Minibinder design against a core-binding (CB) domain-containing protein

The surface covered by the binder was a mostly helical face of a core-binding (CB) domain-containing protein from Gammaproteobacteria, with hydrophobic side chains set among polar and charged ones. The binder was a helical miniprotein of 72 residues. Every structure and every effect on binding described here was computed, and none was measured.

Target sequence: MVASPFIEEIRRDMRLRGYAIKTEKTYLHWIRRYIYFIGRKHPADVPVERVTEYLTYLAAGRAVAVNTQKIVLNALSYLYSKFLGVALGDLNFSLATNTGSAFCWDKQSA

Starting binder: SRAAFEALERARVDQLGRLARAAGLSPEDMKRSVRRLFEVVREGKMSLEDAQPIISLLASILRHRIRKRAAQ

The two are predicted to dock like this:
Amino acid sequence: MVASPFIEEIRRDMRLRGYAIKTEKTYLHWIRRYIYFIGRKHPADVPVERVTEYLTYLAAGRAVAVNTQKIVLNALSYLYSKFLGVALGDLNFSLATNTGSAFCWDKQSA
Amino acid sequence: SRAAFEALERARVDQLGRLARAAGLSPEDMKRSVRRLFEVVREGKMSLEDAQPIISLLASILRHRIRKRAAQ
């Protein structure tokens, strides 16, 4: 399997944040799948409803188990809110982002 | 309750449709995607608890795209 530079950056970021190796492998698996689903485009450059389209495709079209759907949601939430935090922080970096605390729910499953 | 679920669905469909329009995306495509999400929940293939964070994530991304466009 040929790792892309983008995937390697994600792997490094997850290790820096202290994610378990099993979580890293699982998240990278689903992030790769998602990238293929959106046509190998950068996730920041596609219409955001692609996230919803992928998850409904998995649930209804591929009938994946509910626990798998939760895993995929967590992986995509990490991708957009933690790794690509660009969409949330870099554009505005403003203190106004802190008013959307509900968006930082990557630990709500804990 | 069924009424509460339908009210939530309508509110989220309208909310995300408005955000999509403001972000320069198709409001109809967004509404269709959100309605399909709620249908998957209604079919029992996803919990409402899991669907709500998806909606929140979409809204957050859309709001940042709107701010990005306004800043340019």

The starting design could not be placed on the target with confidence. Each step made one or two swaps in the running best and was compared with it.

Step 1. The predicted effect of R36E, in the binder's second helix, was weaker binding. The swap reversed a charge, but neither version had a reliable pose, so no contact could explain the loss. The starting design remained the running best.

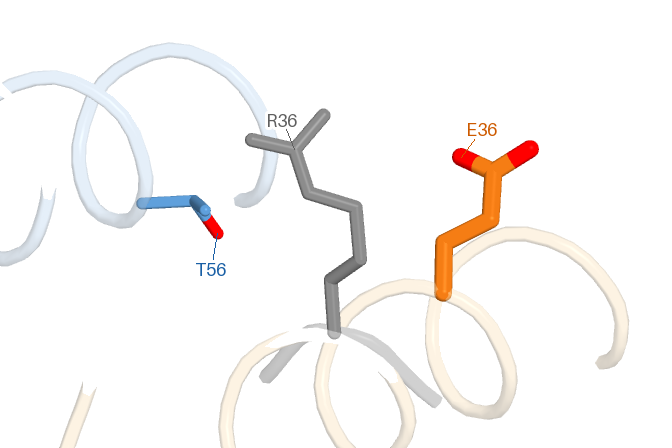
R36E near target T56, with the old side chain in gray, the new one in orange and target residues in blue. These views use one predicted model apiece and draw its polar contacts as dashes; the text counts only contacts that most of the models share.

Step 2. With D29R in the second helix and P53G in the third, the binder was predicted to outperform the running best by a wide margin. A pose emerged in which R29 grazed target P47 and E49, and G53 grazed target L73. Arginine plausibly suited the acidic E49 better than aspartate had, and removing a proline may have relieved the third helix. Neither swap was tried alone, so the credit could not be divided. Both were carried forward.

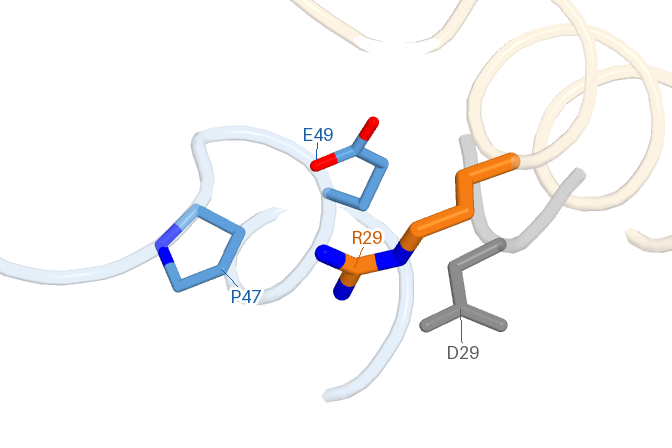
D29R beside target P47 and E49.

Step 3. For D50I, in the third helix, the predicted outcome was a large gain of affinity. The aspartate had rested against target K70 alone, whereas isoleucine packed against V66, Q69 and K70. A branched hydrocarbon probably fitted the valine and the nonpolar stems of its neighbors better than a carboxylate, even with a lysine nearby. I50 was kept.

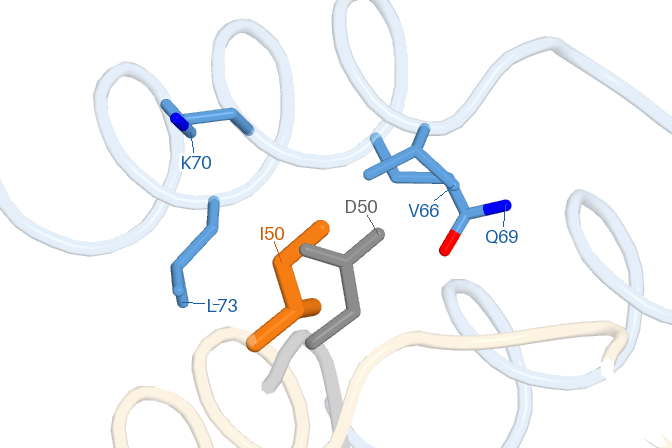
D50I among target V66, Q69, K70 and L73.

Step 4. The binder was changed by I50F, with no net effect on modelled binding. The ring retained target Q69 but traded V66 and K70 for L55, A59 and L73. Binder I54 and L57 gained packing, while S33 and M46 lost some and K45 lost its backbone hydrogen bond to target Q69. The gains and losses seemed to cancel, suggesting that the site accepted more than one hydrophobic shape. Isoleucine stayed.

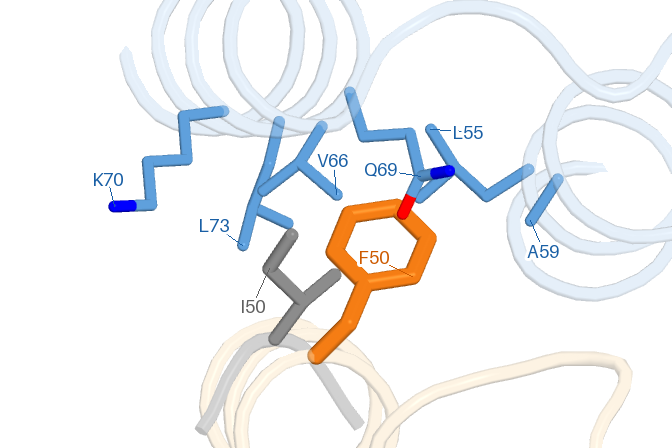
I50F with target L55, A59, V66, Q69, K70 and L73.

Step 5. K68F, near the end of the third helix, was predicted to leave complex formation about the same. The lysine had made no lasting contact, and phenylalanine only brushed target N92. The ring apparently found little to bury itself against, and it was not adopted.

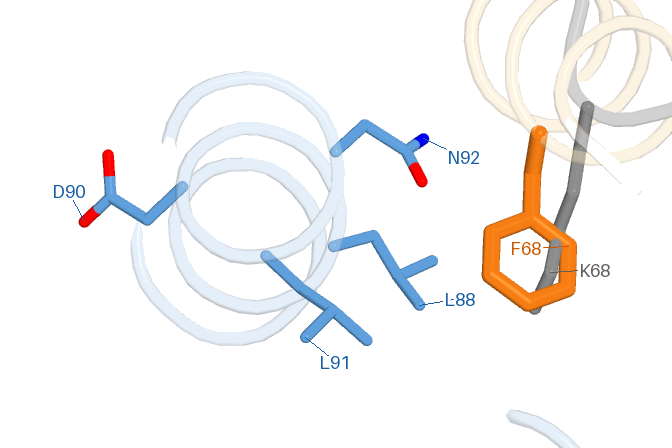
K68F near target L88, D90, L91 and N92.

Step 6. Within the binder's third helix, S60A did not appreciably alter predicted affinity. Serine had skimmed target S81. In a shifted pose, alanine and binder L57 both packed against target L91, and binder H64 met target V86. These new contacts brought no evident advantage, so S60 remained.

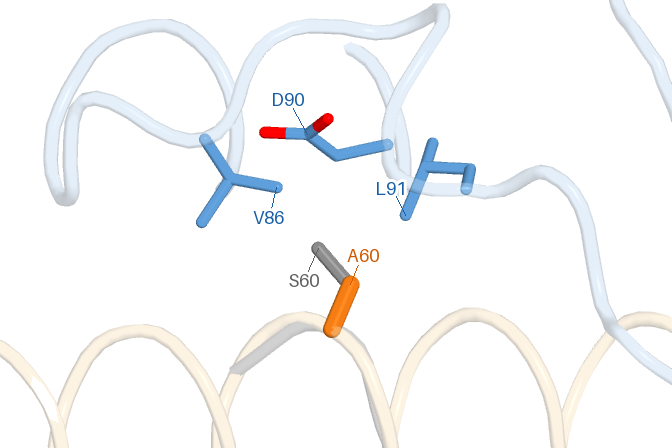
S60A with target V86, D90 and L91, the old binder overlaid on the new pose.

Step 7. The predicted effect of L57H, also in the third helix, was much weaker binding. Leucine had lain against target S77. Histidine kept that contact, added a hydrogen bond to it and reached V51 and Y80, while packing on target T52 passed from binder S33 to I54. The added contacts did not explain the loss. Possibly one hydrogen bond could not repay the cost of burying a polar ring in largely hydrophobic surroundings. L57 was retained.

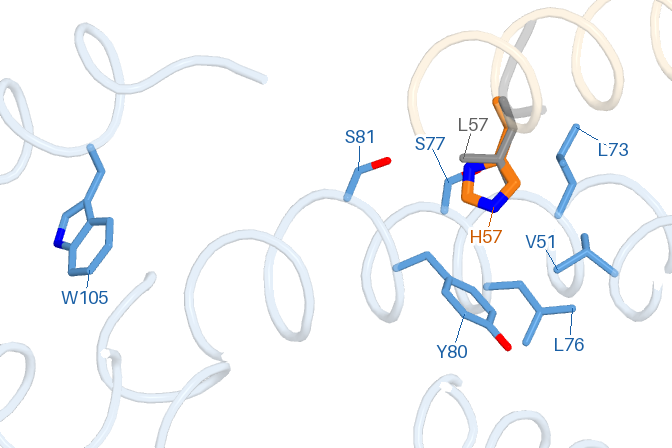
L57H among target V51, L73, L76, S77 and Y80.

Step 8. With L25E in the loop before the second helix and L58S in the third helix, the binder was expected to outperform the running best. L25 had made no stable contact, but glutamate hydrogen-bonded to the backbone of target V48, despite lying near the like charge of target E49. Position 58 exchanged leucine's packing on V48 for a serine hydrogen bond to target T52. The pose shifted, bringing binder M30 and L62 onto V48 and binder I54 onto T52. The smaller residue may have let the helices settle closer, though the two swaps were not separated. Both were carried forward.

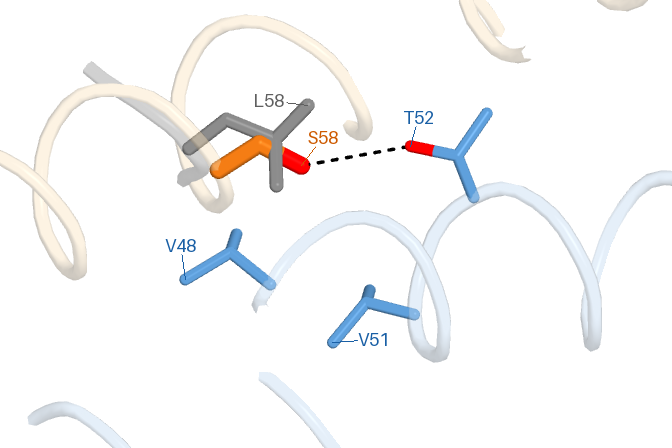
L58S beside target V48, V51 and T52.

Step 9. For S58A, the predicted outcome was essentially no change in affinity. Alanine gave up the hydrogen bond to target T52 and made only light contact with V48 and T52. The hydroxyl therefore appeared dispensable, and small size may have been what made serine suitable. S58 stayed.

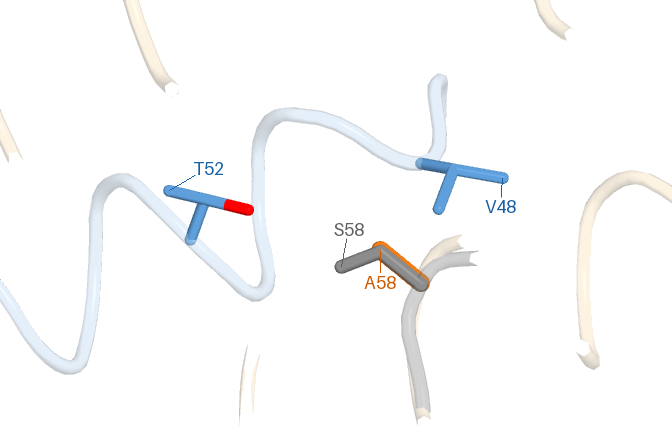
S58A near target V48 and T52, the old binder overlaid on the new pose.

Step 10. The binder was changed by K45M, in the loop between its second and third helices, and modelled binding hardly moved. Like lysine, methionine packed against target A60 and made a backbone hydrogen bond to Q69, neither of which required a charge. Binder S58 lost its bond to target T52 without apparent cost. K45 was retained.

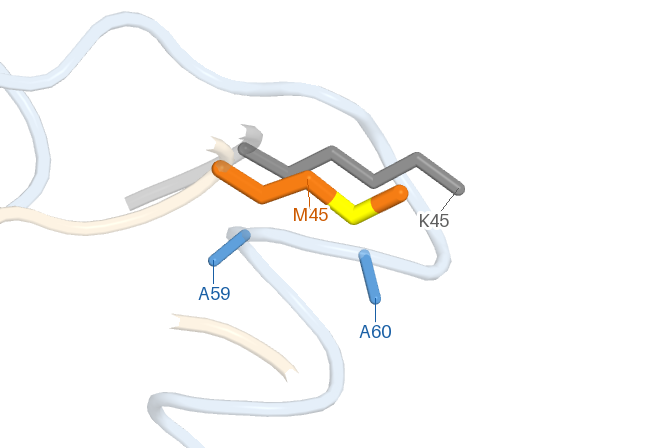
K45M beside target A59 and A60.

Step 11. Q15E, in the first helix, was expected to have little effect on complex formation. Neither side chain stayed in contact with the target. Around target T52, binder S33 switched from packing to a hydrogen bond, L37 lost its packing and S58 lost its bond, suggesting that these details could vary at little cost. The swap was dropped.

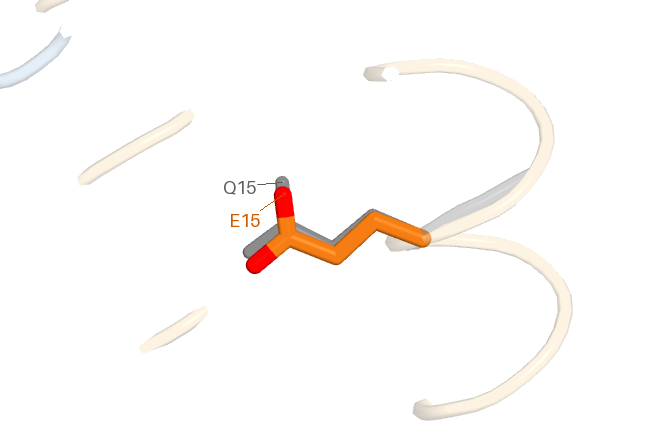
Q15E with no target residue close enough to draw, the old binder overlaid on the new pose.

Step 12. Within the third helix, H64W and R65V together left predicted affinity about level. Histidine had grazed target G85 and L88, whereas tryptophan packed against A44 and V86. Arginine had hydrogen-bonded to the backbone of target P43, A44 and V46 and packed on V48, all of which valine gave up. The pose shifted, with binder E25 meeting target P47 and binder E49 meeting target L95. New packing may have offset the lost bonds, so this did not show that R65 could be removed on its own. Neither swap was kept.

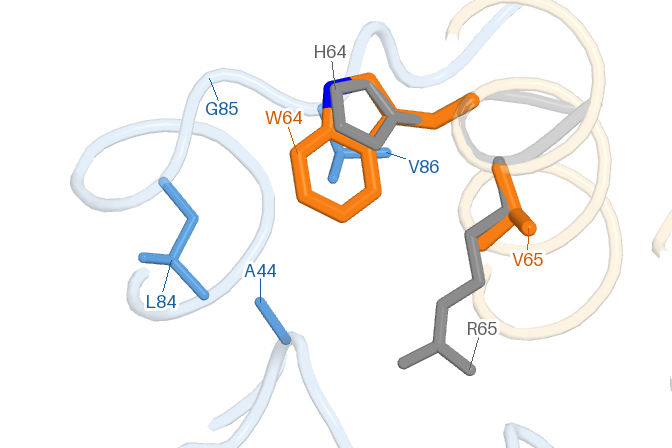
H64W and R65V with target A44, L84, G85 and V86, the old binder overlaid on the new pose.

Step 13. The computed effect of S47E, in the loop before the third helix, was that binding became neither stronger nor weaker. Glutamate packed against target V66, which serine had only skimmed, but binder I50 lost its own contact with that valine. One contact seemed merely to replace another, and S47 stayed.

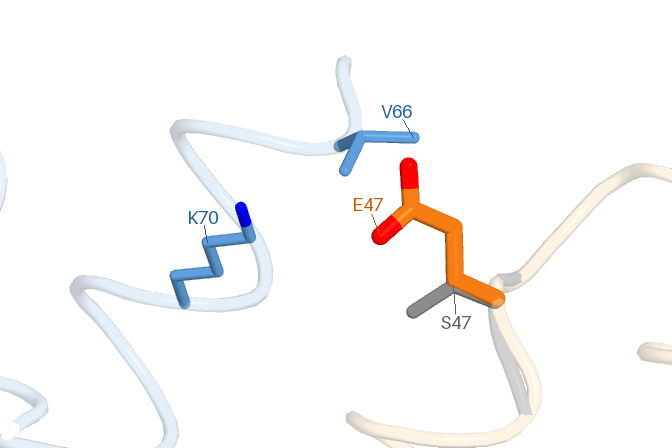
S47E near target V66 and K70, the old binder overlaid on the new pose.

Step 14. With G53N and R63K, both in the third helix, the binder was predicted roughly to match the running best. Asparagine packed against target L95 and F103 in place of glycine's light touch on L73. Lysine brushed target D90, where arginine had had no regular partner. Binder I50 lost target Q69, L37 lost target T52, and S33 turned from packing on T52 to hydrogen bonding with it. Glycine thus seemed inessential at 53, but neither swap was adopted.

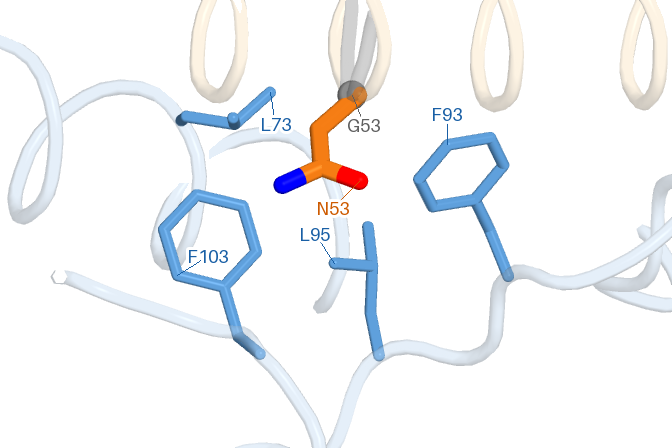
G53N with target L73, F93, L95 and F103, the old binder overlaid on the new pose.

Step 15. For E25L and S58Y, the predicted outcome was a large loss of affinity. Leucine gave up the bond to the backbone of target V48. Tyrosine still hydrogen-bonded to target T52 and also packed on V48 and E49, but the pose shifted. Binder R29 lost its packing on target E49 and M30 lost both V48 and E49, while S33 moved onto E49 and M46 onto target T56. The bulky ring may have wedged the start of the second helix away, although its effect could not be separated from the loss of E25. Both swaps were discarded.

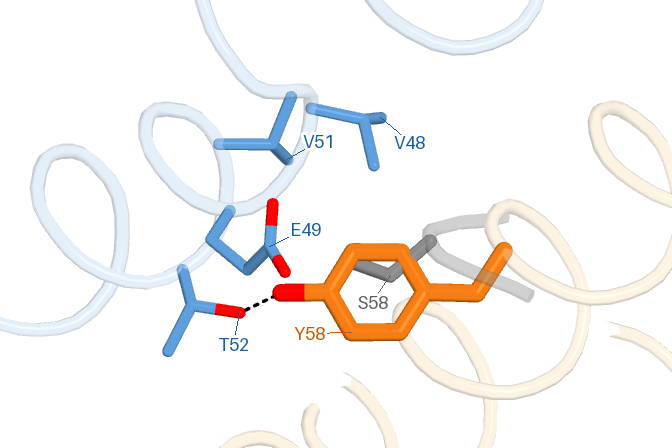
S58Y among target V48, E49, V51 and T52.

Step 16. The binder was changed by H64M, with no net effect expected on binding. Methionine kept histidine's faint contacts with target G85 and L88 and added one with Y80, while binder E25 gained packing on target P47. Position 64 appeared to be a tolerant edge site, and histidine remained.

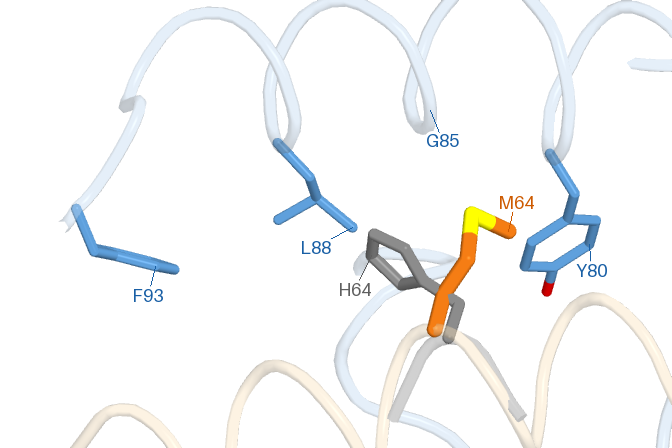
H64M near target Y80, G85, L88 and F93.

Step 17. R12E in the first helix and S56L in the third were predicted to leave complex formation much as it was. Position 12 had no lasting target contact before or after. Leucine packed against target L91 and F93, where serine had had no steady partner, but as in step 6, reaching L91 came with no clear benefit. Neither swap was kept.

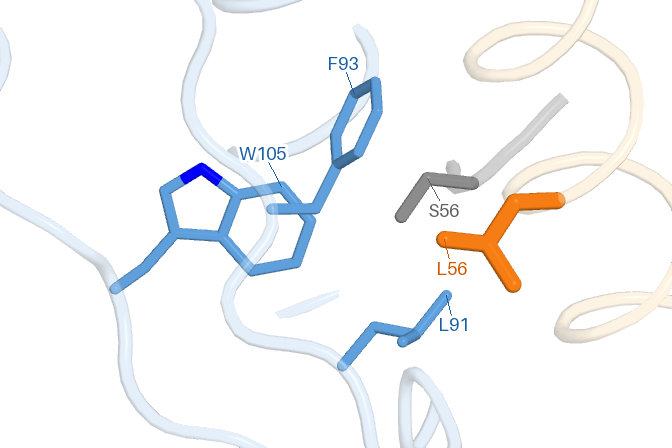
S56L beside target L91, F93 and W105.

The best design overall was the one from step 8, carrying L25E, D29R, D50I, P53G and L58S. It had a confidently modelled interface and was predicted to bind far better than the start.

Final binder: SRAAFEALERARVDQLGRLARAAGESPERMKRSVRRLFEVVREGKMSLEIAQGIISLSASILRHRIRKRAAQ

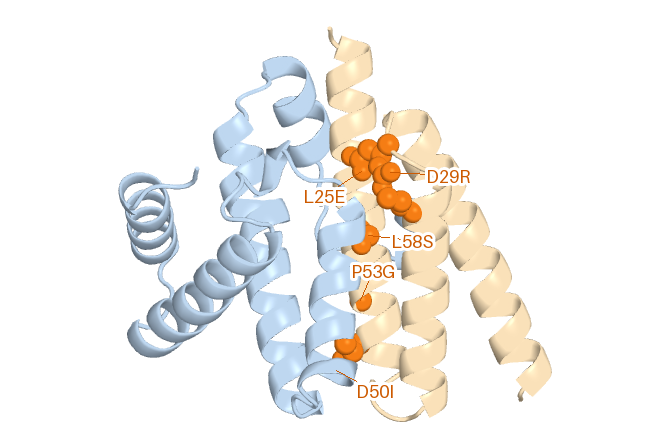
The final complex, with the target in pale blue, the binder in pale orange and the side chains that differ from the start as orange spheres.

The predictions favored a binder that laid a hydrophobic stripe of its third helix along the target. Binder I50 covered target V66, Q69 and K70, I54 covered T52, L55 and L73, L57 covered L76 and S77, and I61 and L62 closed over V48. The clearest preferences were isoleucine or phenylalanine over aspartate at 50, and leucine over histidine at 57. The second helix and the following loop completed the surface, with binder M30 on target V48 and E49, S33, R36, L37 and V40 along target T52 and T56, and K45 and M46 over target L55, A59 and A60. Most of these supporting positions were never varied.

At the end of the site near target V48, the favored arrangement was a small residue at binder 58, either serine or alanine, with polar contacts around it. Binder R29 formed a salt bridge with target E49, while E25 and R65 hydrogen-bonded to the target backbone, though none of the three was tested alone. The changes to avoid were a polar ring at 57, bulk at 58 combined with loss of E25 and, less certainly, glutamate at 36 or a return to D29 and P53. Swaps in the first helix and extra hydrophobic contact toward target V86, L91 and F93 brought no predicted gain.